# Editing a minibinder against a TlpA family disulfide reductase

The target was a TlpA family protein disulfide reductase from a Gammaproteobacteria bacterium: MNSIRHMTTMVTLLAALLGATPLFANDAAISWNLQTAAGDTISFPDQRDGPAILFFWASWCPYCKMLMPELQTIADEHPGGLTIYAINFRDDGDPAAYLRENGYTFTLLVKGGAVAEEYGIYGTPGLLIFNADNEQVFNLYDTIDQFETEVGTPEGLSHSEKAARKAPWWAEQIRAELEQLQPAE

The starting design was a 69-residue minibinder: MTKEEEFKKIVSKYPKITIEDAKEIAKELKEKLGSTELLLYDFDFNPVFDKDGNDVTEEELKELIKEVE

This is the structural model for those sequences.
């Protein structure tokens, strides 16, 4: 990414005429509409006071199951300042029941397969963090090599055992990213 | 289309990957990409389940893939 696309505003043409550098339209240029379980439409990019996590999950997913309580703890650490969109895809179960039964406060969005595909997410979990300006600043898939270097994975573990090892480490990476996004006063 | 893009397209056909699905995925990967390697590398994010709903171990998946190769 060696070029920055022009910042898009109501006066973008004027800024371009004044020689403004291009602002790169990153993957935040991907837009979507998804439904909650109740049928309400959520649009993205959206207007928020803080960051958003796009969490791509299925109710059968061992890593999702271990990561979700960590995400709930992180949400509790950021009251009113973090949005978690739990985008369900590839699921043969009942994601709304799963969230309710476990007390998770994420915003459930259903039928997220096409959205996951647009972001290049085909496995579970997928997790992206967007800052308040809807710029993507974190992708969980980018942490795979770092985990193996810092922690490593013993041979012969089940998915649940691997998930129990990874989830707290992933939570620390997510916390570190969110801390970097704290606004300056 | 990159190898990763082709893999993602193949996997997206399956909401929950069964053992039979994993064999079909492996066949398609071998045919289209010449290797089943991506199924093993992406195993953590695309678990395989047996008929009882238990997740298959990495070693079991390696044995299943040998039959396709």
């Amino acid at each position: 990414m060696n070029s920055i696309r022009h910042m898009t505003t109501m006066v973008t043409l004027l800024a371009a005429l004044l020689g403004a550098t291009p602002l790169f339209a990153n993957d935040a240029a991907i837009s979507w509409n998804l439904q909650t379980a109740a049928g309400d439409t959520i649009s993205f990019p959206d207007q928020r006071d803080g960051p958003a996590i796009l969490f791509f999950w299925a109710s059968w997913c061992p890593y999702c199951k271990m990561l979700m309580p960590e995400l709930q703890t992180i949400a509790d650490e950021h009251p009113g300042g973090l949005t978690i969109y739990a985008i369900n895809f590839r699921d043969d179960g009942d994601p709304a029941a799963y969230l309710r039964e476990n007390g998770y406060t994420f915003t459930l969005l259903v039928k997220g397969g096409a959205v996951a595909e647009e972001y290049g997410i085909y496995g579970t979990p997928g997790l992206l963090i967007f800052n308040a300006d809807n710029e993507q600043v974190f992708n969980l898939y980018d942490t795979i090599d770092q985990f193996e270097t810092e922690v490593g994975t013993p041979e012969g573990l089940s998915h649940s055992e691997k998930a129990a090892r990874k989830a707290p480490w992933w939570a620390e990476q997510i916390r570190a990213e969110l801390e970097q996004l704290q606004p300056a006063e | 289309m990159t190898k990763e893009e082709e893999f993602k397209k193949i996997v997206s056909k399956y909401p929950k990957i069964t053992i039979e699905d994993a064999k079909e995925i492996a066949k398609e990967l071998k045919e289209k990409l010449g290797s089943t390697e991506l199924l093993l590398y992406d195993f953590d994010f695309n678990p395989v389940f047996d008929k009882d709903g238990n997740d298959v171990t990495e070693e079991e998946l390696k044995e299943l893939i040998k039959e396709v190769e």

In the starting complex, the binder's first helix lay against the target's Y122, and the following loop reached its W60 and R90. The binder's third helix met a largely hydrophobic patch around target P125, Y141, I144 and W170, beside the charged K162 and K166. The next loop ran past target W60, P62 and H159.

All structures and binding effects here are computed estimates that only experiments could confirm. Each variant was built from, and compared with, the best design up to that point, called the working design.

## F49H

When F49H was modeled, the complex was destabilized. F49, in the loop after the binder's third helix, had rested on target W60 and P62. Histidine is smaller and more polar, so it may suit that nonpolar surface less well, but the variant gave no reliable pose to inspect.

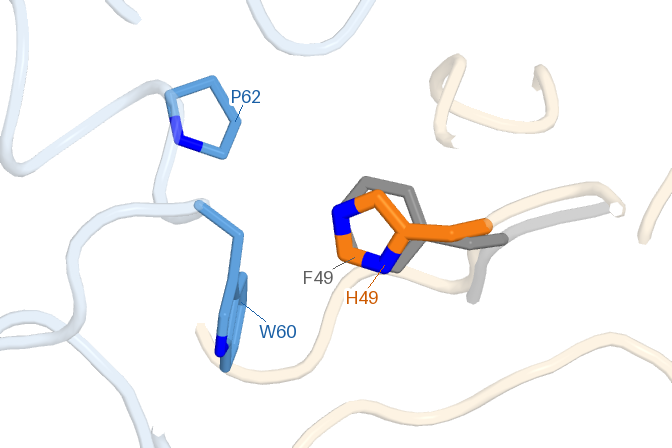
F49H beside target W60 and P62, with the old side chain gray, the new one orange and target residues blue. Throughout, dashed lines are the polar contacts of just the one model drawn; the text follows the consensus of the predictions, so the two can differ.

## K16N

K16N was predicted to be a worse binder. The loop lysine had lain against target W60 and D92, which a short asparagine might struggle to reach. Here too, the pose was too uncertain to check.

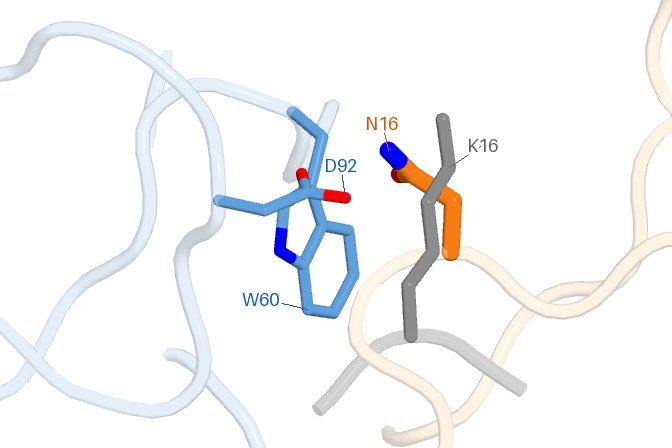
K16N with target W60 and D92.

## D42Y

Following D42Y, the target was predicted to be bound better. The aspartate in the binder's third helix had made no consistent contact. Tyrosine packed against target Y122 and I144 and hydrogen-bonded to Y122, apparently putting an idle position to use. The binder's neighboring Y41 also gained contacts with target I144 and D145. D42Y joined the working design.

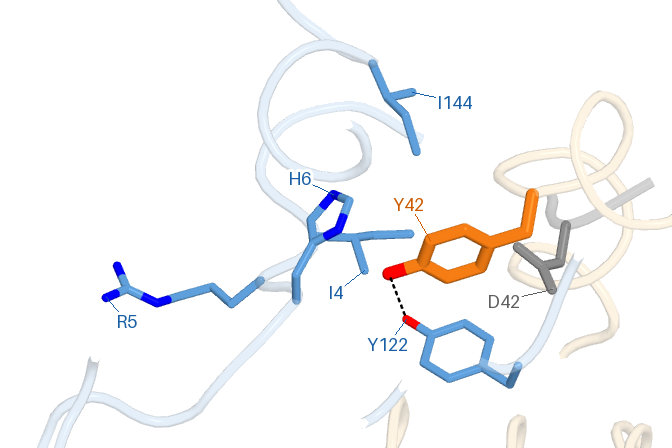
D42Y near target Y122 and I144.

## D44I

Introducing D44I sharply lowered the predicted affinity. D44, also in the third helix, had hydrogen-bonded to target Y63 and formed salt bridges with K162 and K166. An isoleucine side chain can do neither, a likely reason that no dependable pose emerged.

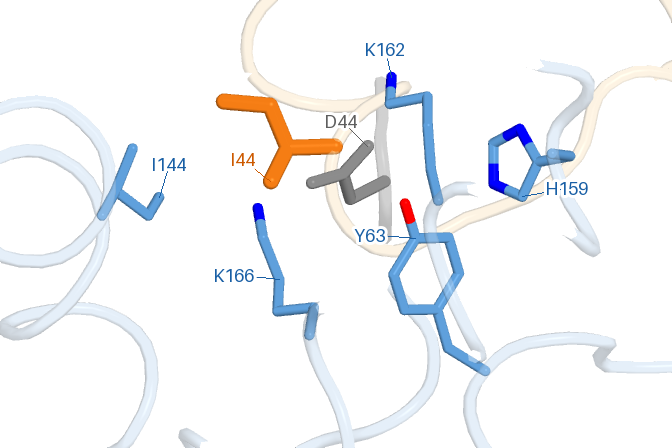
D44I, laid onto the earlier design's pose, with target Y63, K162 and K166.

## V11I

Modeling V11I gave a much more stable complex. The valine in the binder's first helix had only grazed target R90 and Y122. Isoleucine, one carbon larger, packed against Y122, which suggests it filled a small gap. The binder's N46 also gained a hydrogen bond to the Y122 backbone, and D44 settled against the target lysines. V11I was carried forward alongside D42Y.

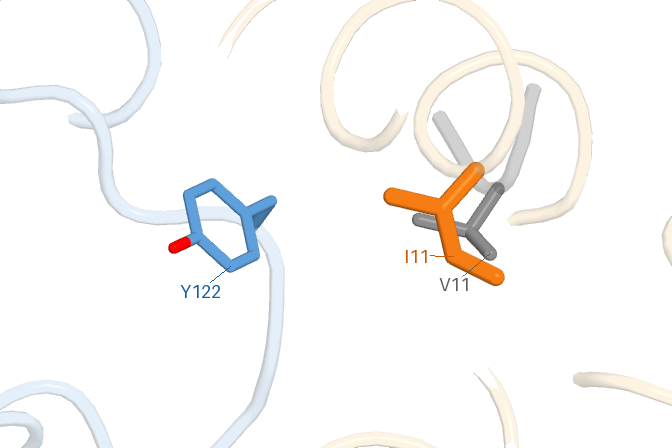
V11I next to target Y122.

## D55E

D55E came out as probably a far worse binder. The loop aspartate had packed on target H159 and hydrogen-bonded to its backbone. Glutamate kept those contacts and added hydrogen bonds to target S160, but the pose shifted, and the binder's F7, K8 and Y41 lost packing on target Y122, G120 and I144, respectively. The longer side chain seems to have gained locally at the expense of the overall fit.

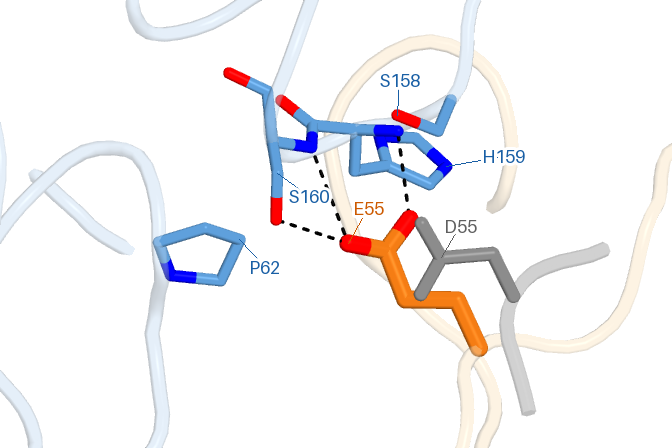
D55E with target S158, H159 and S160.

## F45L

After F45L, the target was expected to be held less tightly. F45, in the third helix, had nestled among target G123, P125, L140, Y141, I144 and W170. Leucine kept the backbone hydrogen bond to target T124 but packed only on G123 and Y141. Although hydrophobic, it was probably too small to fill the pocket.

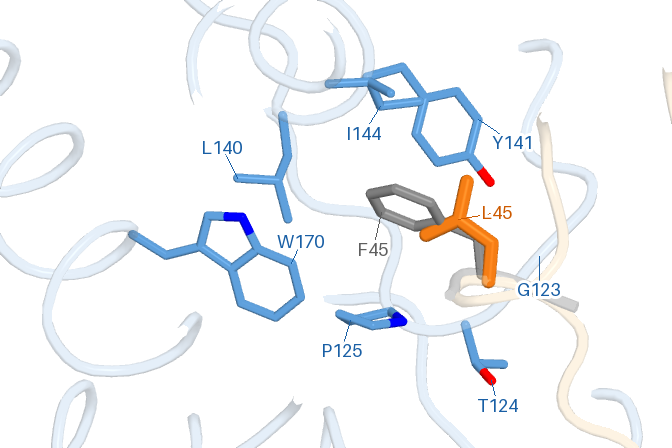
F45L among target G123, P125, L140, Y141, I144 and W170.

## F43T

Introducing F43T reduced the computed affinity. This third-helix phenylalanine had leaned on target H159, whereas threonine only brushed H159 and K162. The binder's F49 lost its H159 contact too. A broad ring likely covers the histidine better than a short, polar side chain.

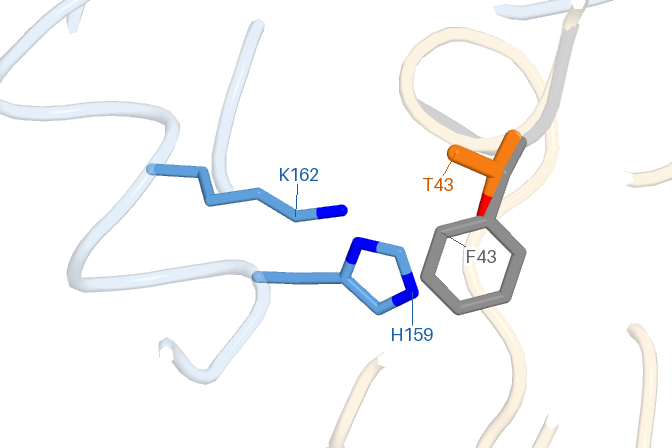
F43T beside target H159 and K162.

## Y42R

With Y42R, the modeled complex became less stable. Arginine still packed on target I144 but gave up the tyrosine's packing and hydrogen bond with Y122. Its flexible, charged side chain appears to be a poor substitute for a ring touching both residues.

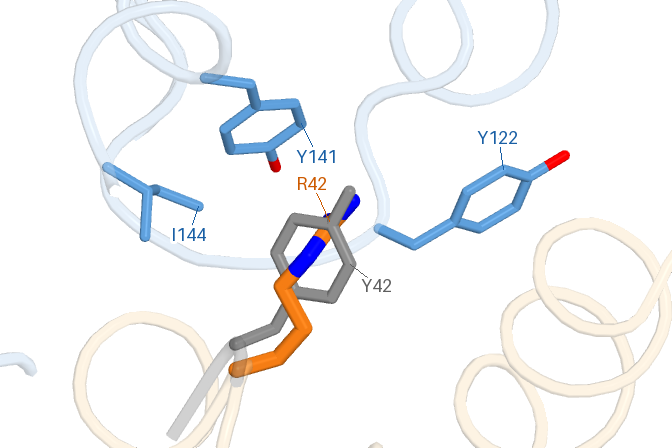
Y42R with target Y122, Y141 and I144.

## F45A

F45A was predicted to make a much poorer binder, and it yielded no trustworthy pose. Alanine would leave the pocket around target P125, Y141 and W170 largely empty. A heavier penalty than leucine's fits the idea that this position needs bulk.

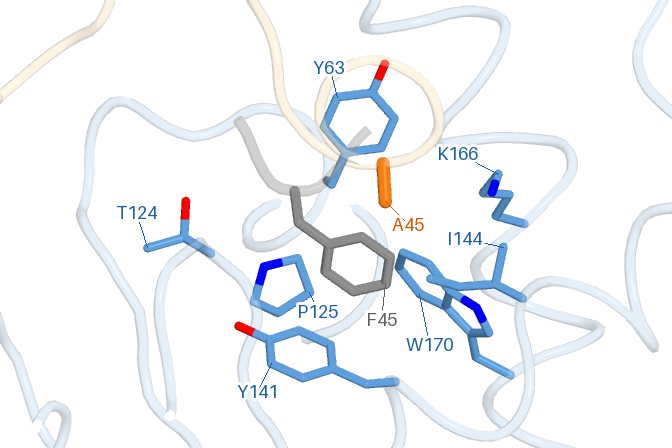
F45A, laid onto the earlier design's pose, with target P125, Y141, I144 and W170.

## D44N

Following D44N, predicted binding was weaker. Asparagine kept the hydrogen bond to target Y63 and made one to K162, but without a charge it lost the salt bridges to K162 and K166. The penalty was milder than isoleucine's, suggesting that polarity helps here and negative charge helps further.

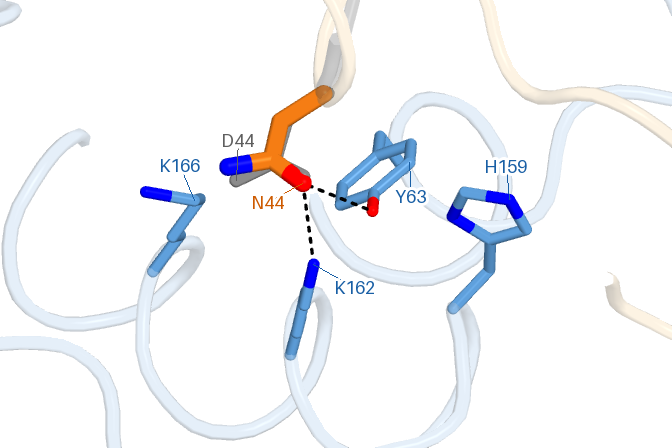
D44N with target Y63, K162 and K166.

## N46E

Introducing N46E cut the predicted affinity steeply. The asparagine, just past the binder's third helix, had hydrogen-bonded to the backbone of target Y122. Glutamate instead formed a salt bridge with R90, packed on G123 and hydrogen-bonded to the T124 backbone, while the binder's Y42 lost its hydrogen bond to Y122. These contacts do not readily explain so large a drop, though partly burying a charge could be costly.

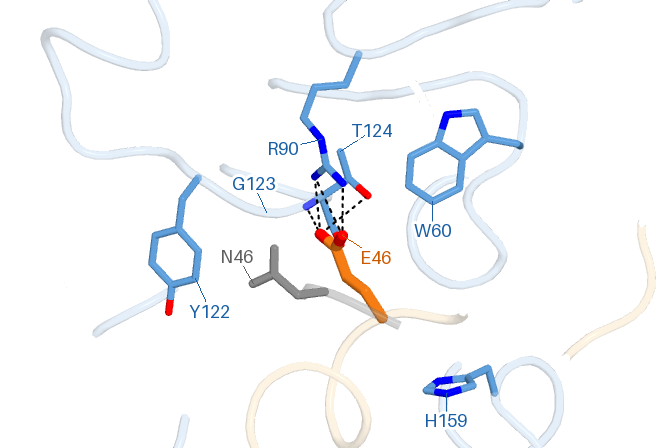
N46E among target R90, Y122, G123 and T124.

## D55S

When D55S was modeled, the complex was strongly destabilized. Serine still touched target H159 but lost the hydrogen bond to its backbone, and the binder's V48 and F49 lost their H159 contacts as well. With both a longer and a shorter residue faring badly, aspartate's particular reach may be what seats this loop.

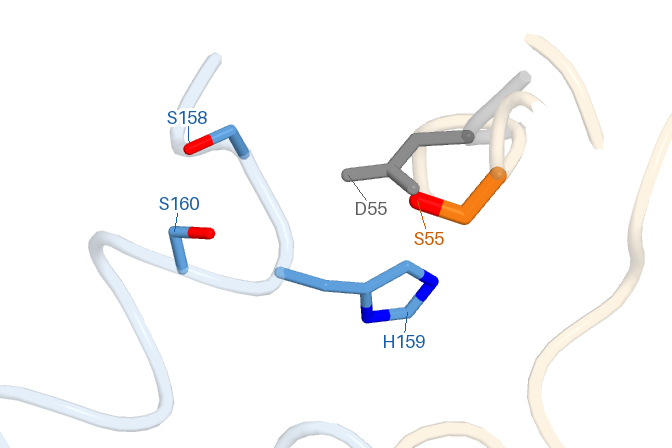
D55S with target S158, H159 and S160.

## I11W

I11W was rated a probably weaker binder. Like isoleucine, tryptophan packed on target Y122, and it added a hydrogen bond to that residue's backbone, while the binder's Y42 lost its own bond to Y122. The contacts leave the cause unclear, but the position may favor moderate bulk, more than valine and less than tryptophan.

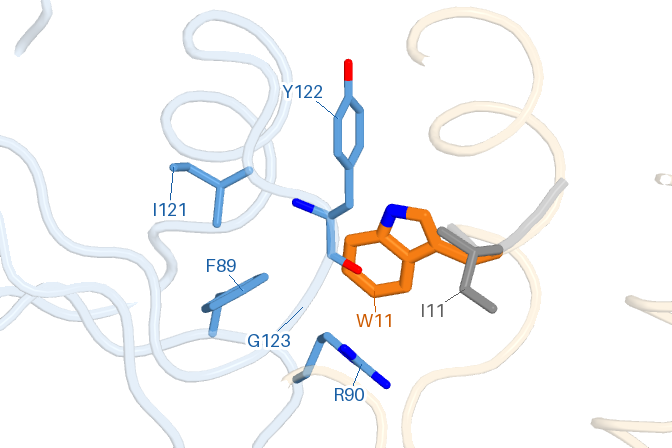
I11W near target R90, I121, Y122 and G123.

## Y42I

After Y42I, the target was expected to be bound far less well. Isoleucine kept packing on target Y122 but lost the hydrogen bond and the contact with I144. The binder's Y41, D44 and F45 each shed some packing too. Neither arginine nor isoleucine spanned Y122 and I144, which may be tyrosine's advantage.

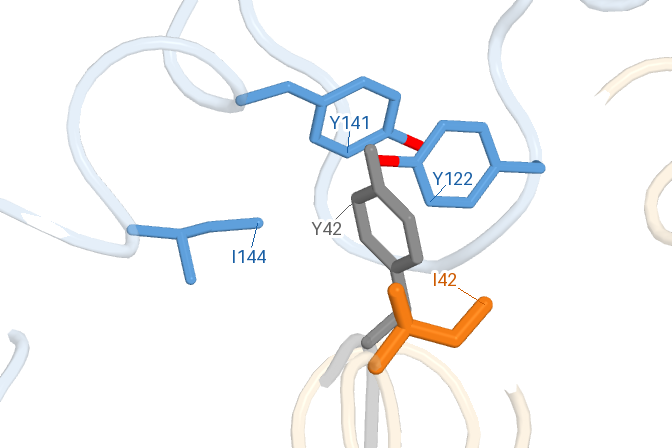
Y42I with target Y122, Y141 and I144.

## K8L

Introducing K8L raised the predicted affinity. The first-helix lysine had packed on target G120 and Y122. Leucine did the same and also reached E117, plausibly giving this surface a better nonpolar partner. The binder's E4 now touched target Y122, and Y42 touched Y141. I11 lost its packing on Y122 and Y42 its hydrogen bond, so neither contact seems indispensable. K8L entered the working design with D42Y and V11I.

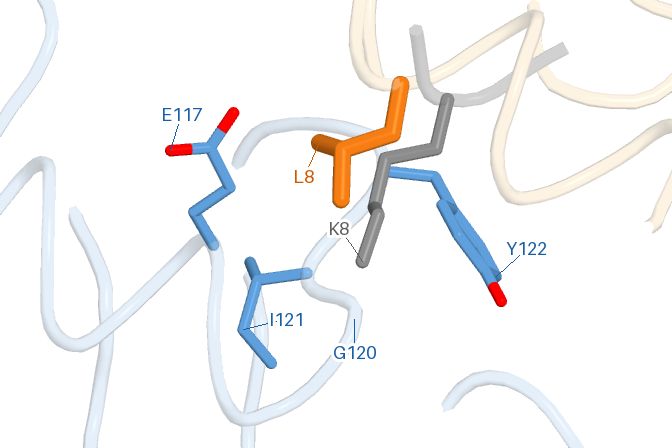
K8L with target E117, G120 and Y122.

## F45D

In the model, F45D greatly destabilized the complex. Aspartate lost the phenylalanine's pocket contacts and its backbone hydrogen bond to target T124, pairing with target K166 instead as the pose shifted. A small, charged side chain is presumably a poor match for so hydrophobic a pocket.

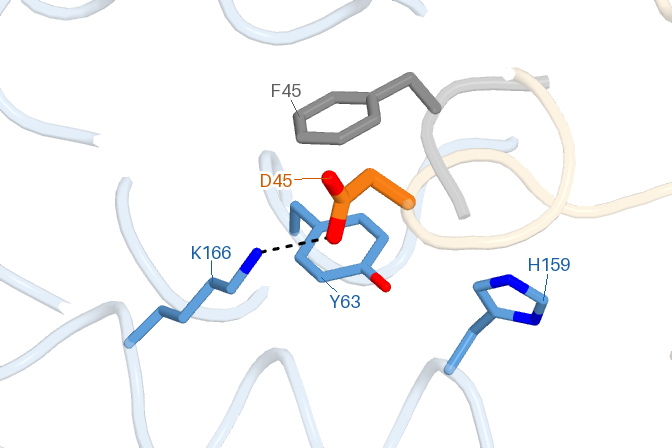
F45D, with the old binder laid onto the new pose, near target Y63, H159 and K166.

## D55E in the K8L background

D55E was again predicted to be a far worse binder. As before, glutamate kept its hold on target H159 and added hydrogen bonds to S160 while the pose moved. This time the binder's E4 lost target Y122, and Y41 lost its hydrogen bond to D145. The repeat supports the idea that extra length here displaces the rest of the binder.

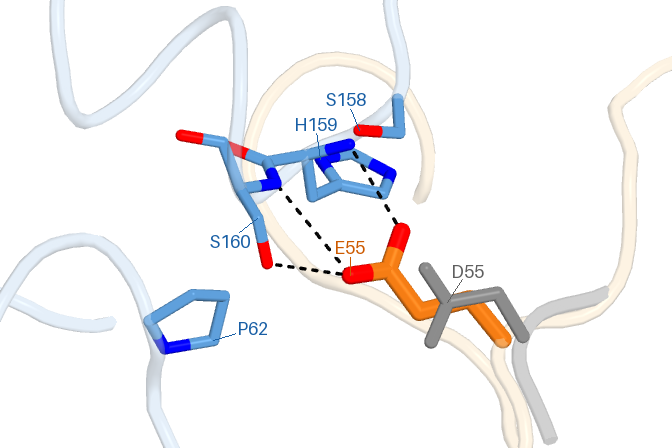
D55E, with the old binder laid onto the new pose, near target S158, H159 and S160.

## The final design

The best design overall carried K8L/V11I/D42Y. It was predicted to bind far better than the start, with a confidently modeled interface.

Its sequence was: MTKEEEFLKIISKYPKITIEDAKEIAKELKEKLGSTELLLYYFDFNPVFDKDGNDVTEEELKELIKEVE

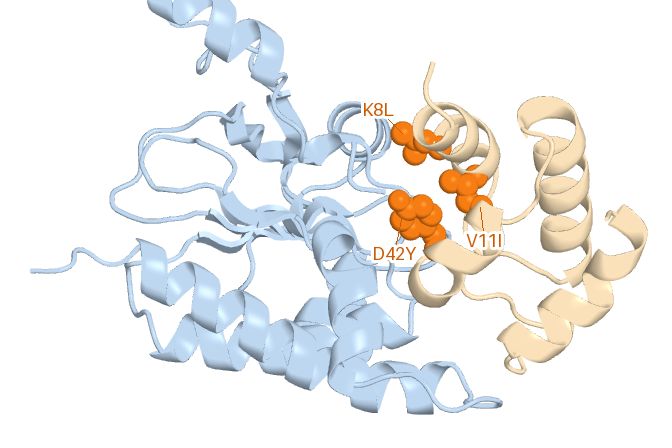
The final complex, with the target pale blue, the binder pale orange and the side chains that differ from the start as orange spheres.

## What this target wants from a binder

The predictions favor a core of phenylalanine at binder position 45, filling the pocket lined by target P125, Y141, I144 and W170, and aspartate at 44, facing target Y63, K162 and K166. Around target Y122, they favor tyrosine at binder position 42, reaching across to I144, with medium-sized hydrophobic residues on the first helix: leucine at 8 and isoleucine at 11.

They also favor keeping the binder's F43 and D55 against target H159, and its N46 by the Y122 backbone. Binder F49 and K16 look worth retaining near target W60, although their replacements gave no poses that could show why.

In these models, the things to avoid were shrinking the aromatic contacts, removing the charge at 44, adding one at 45 or 46, oversizing 11, and changing the reach of 55. New polar contacts alone were a poor guide: N46E, I11W and D55E all made some, and all were predicted to bind less well.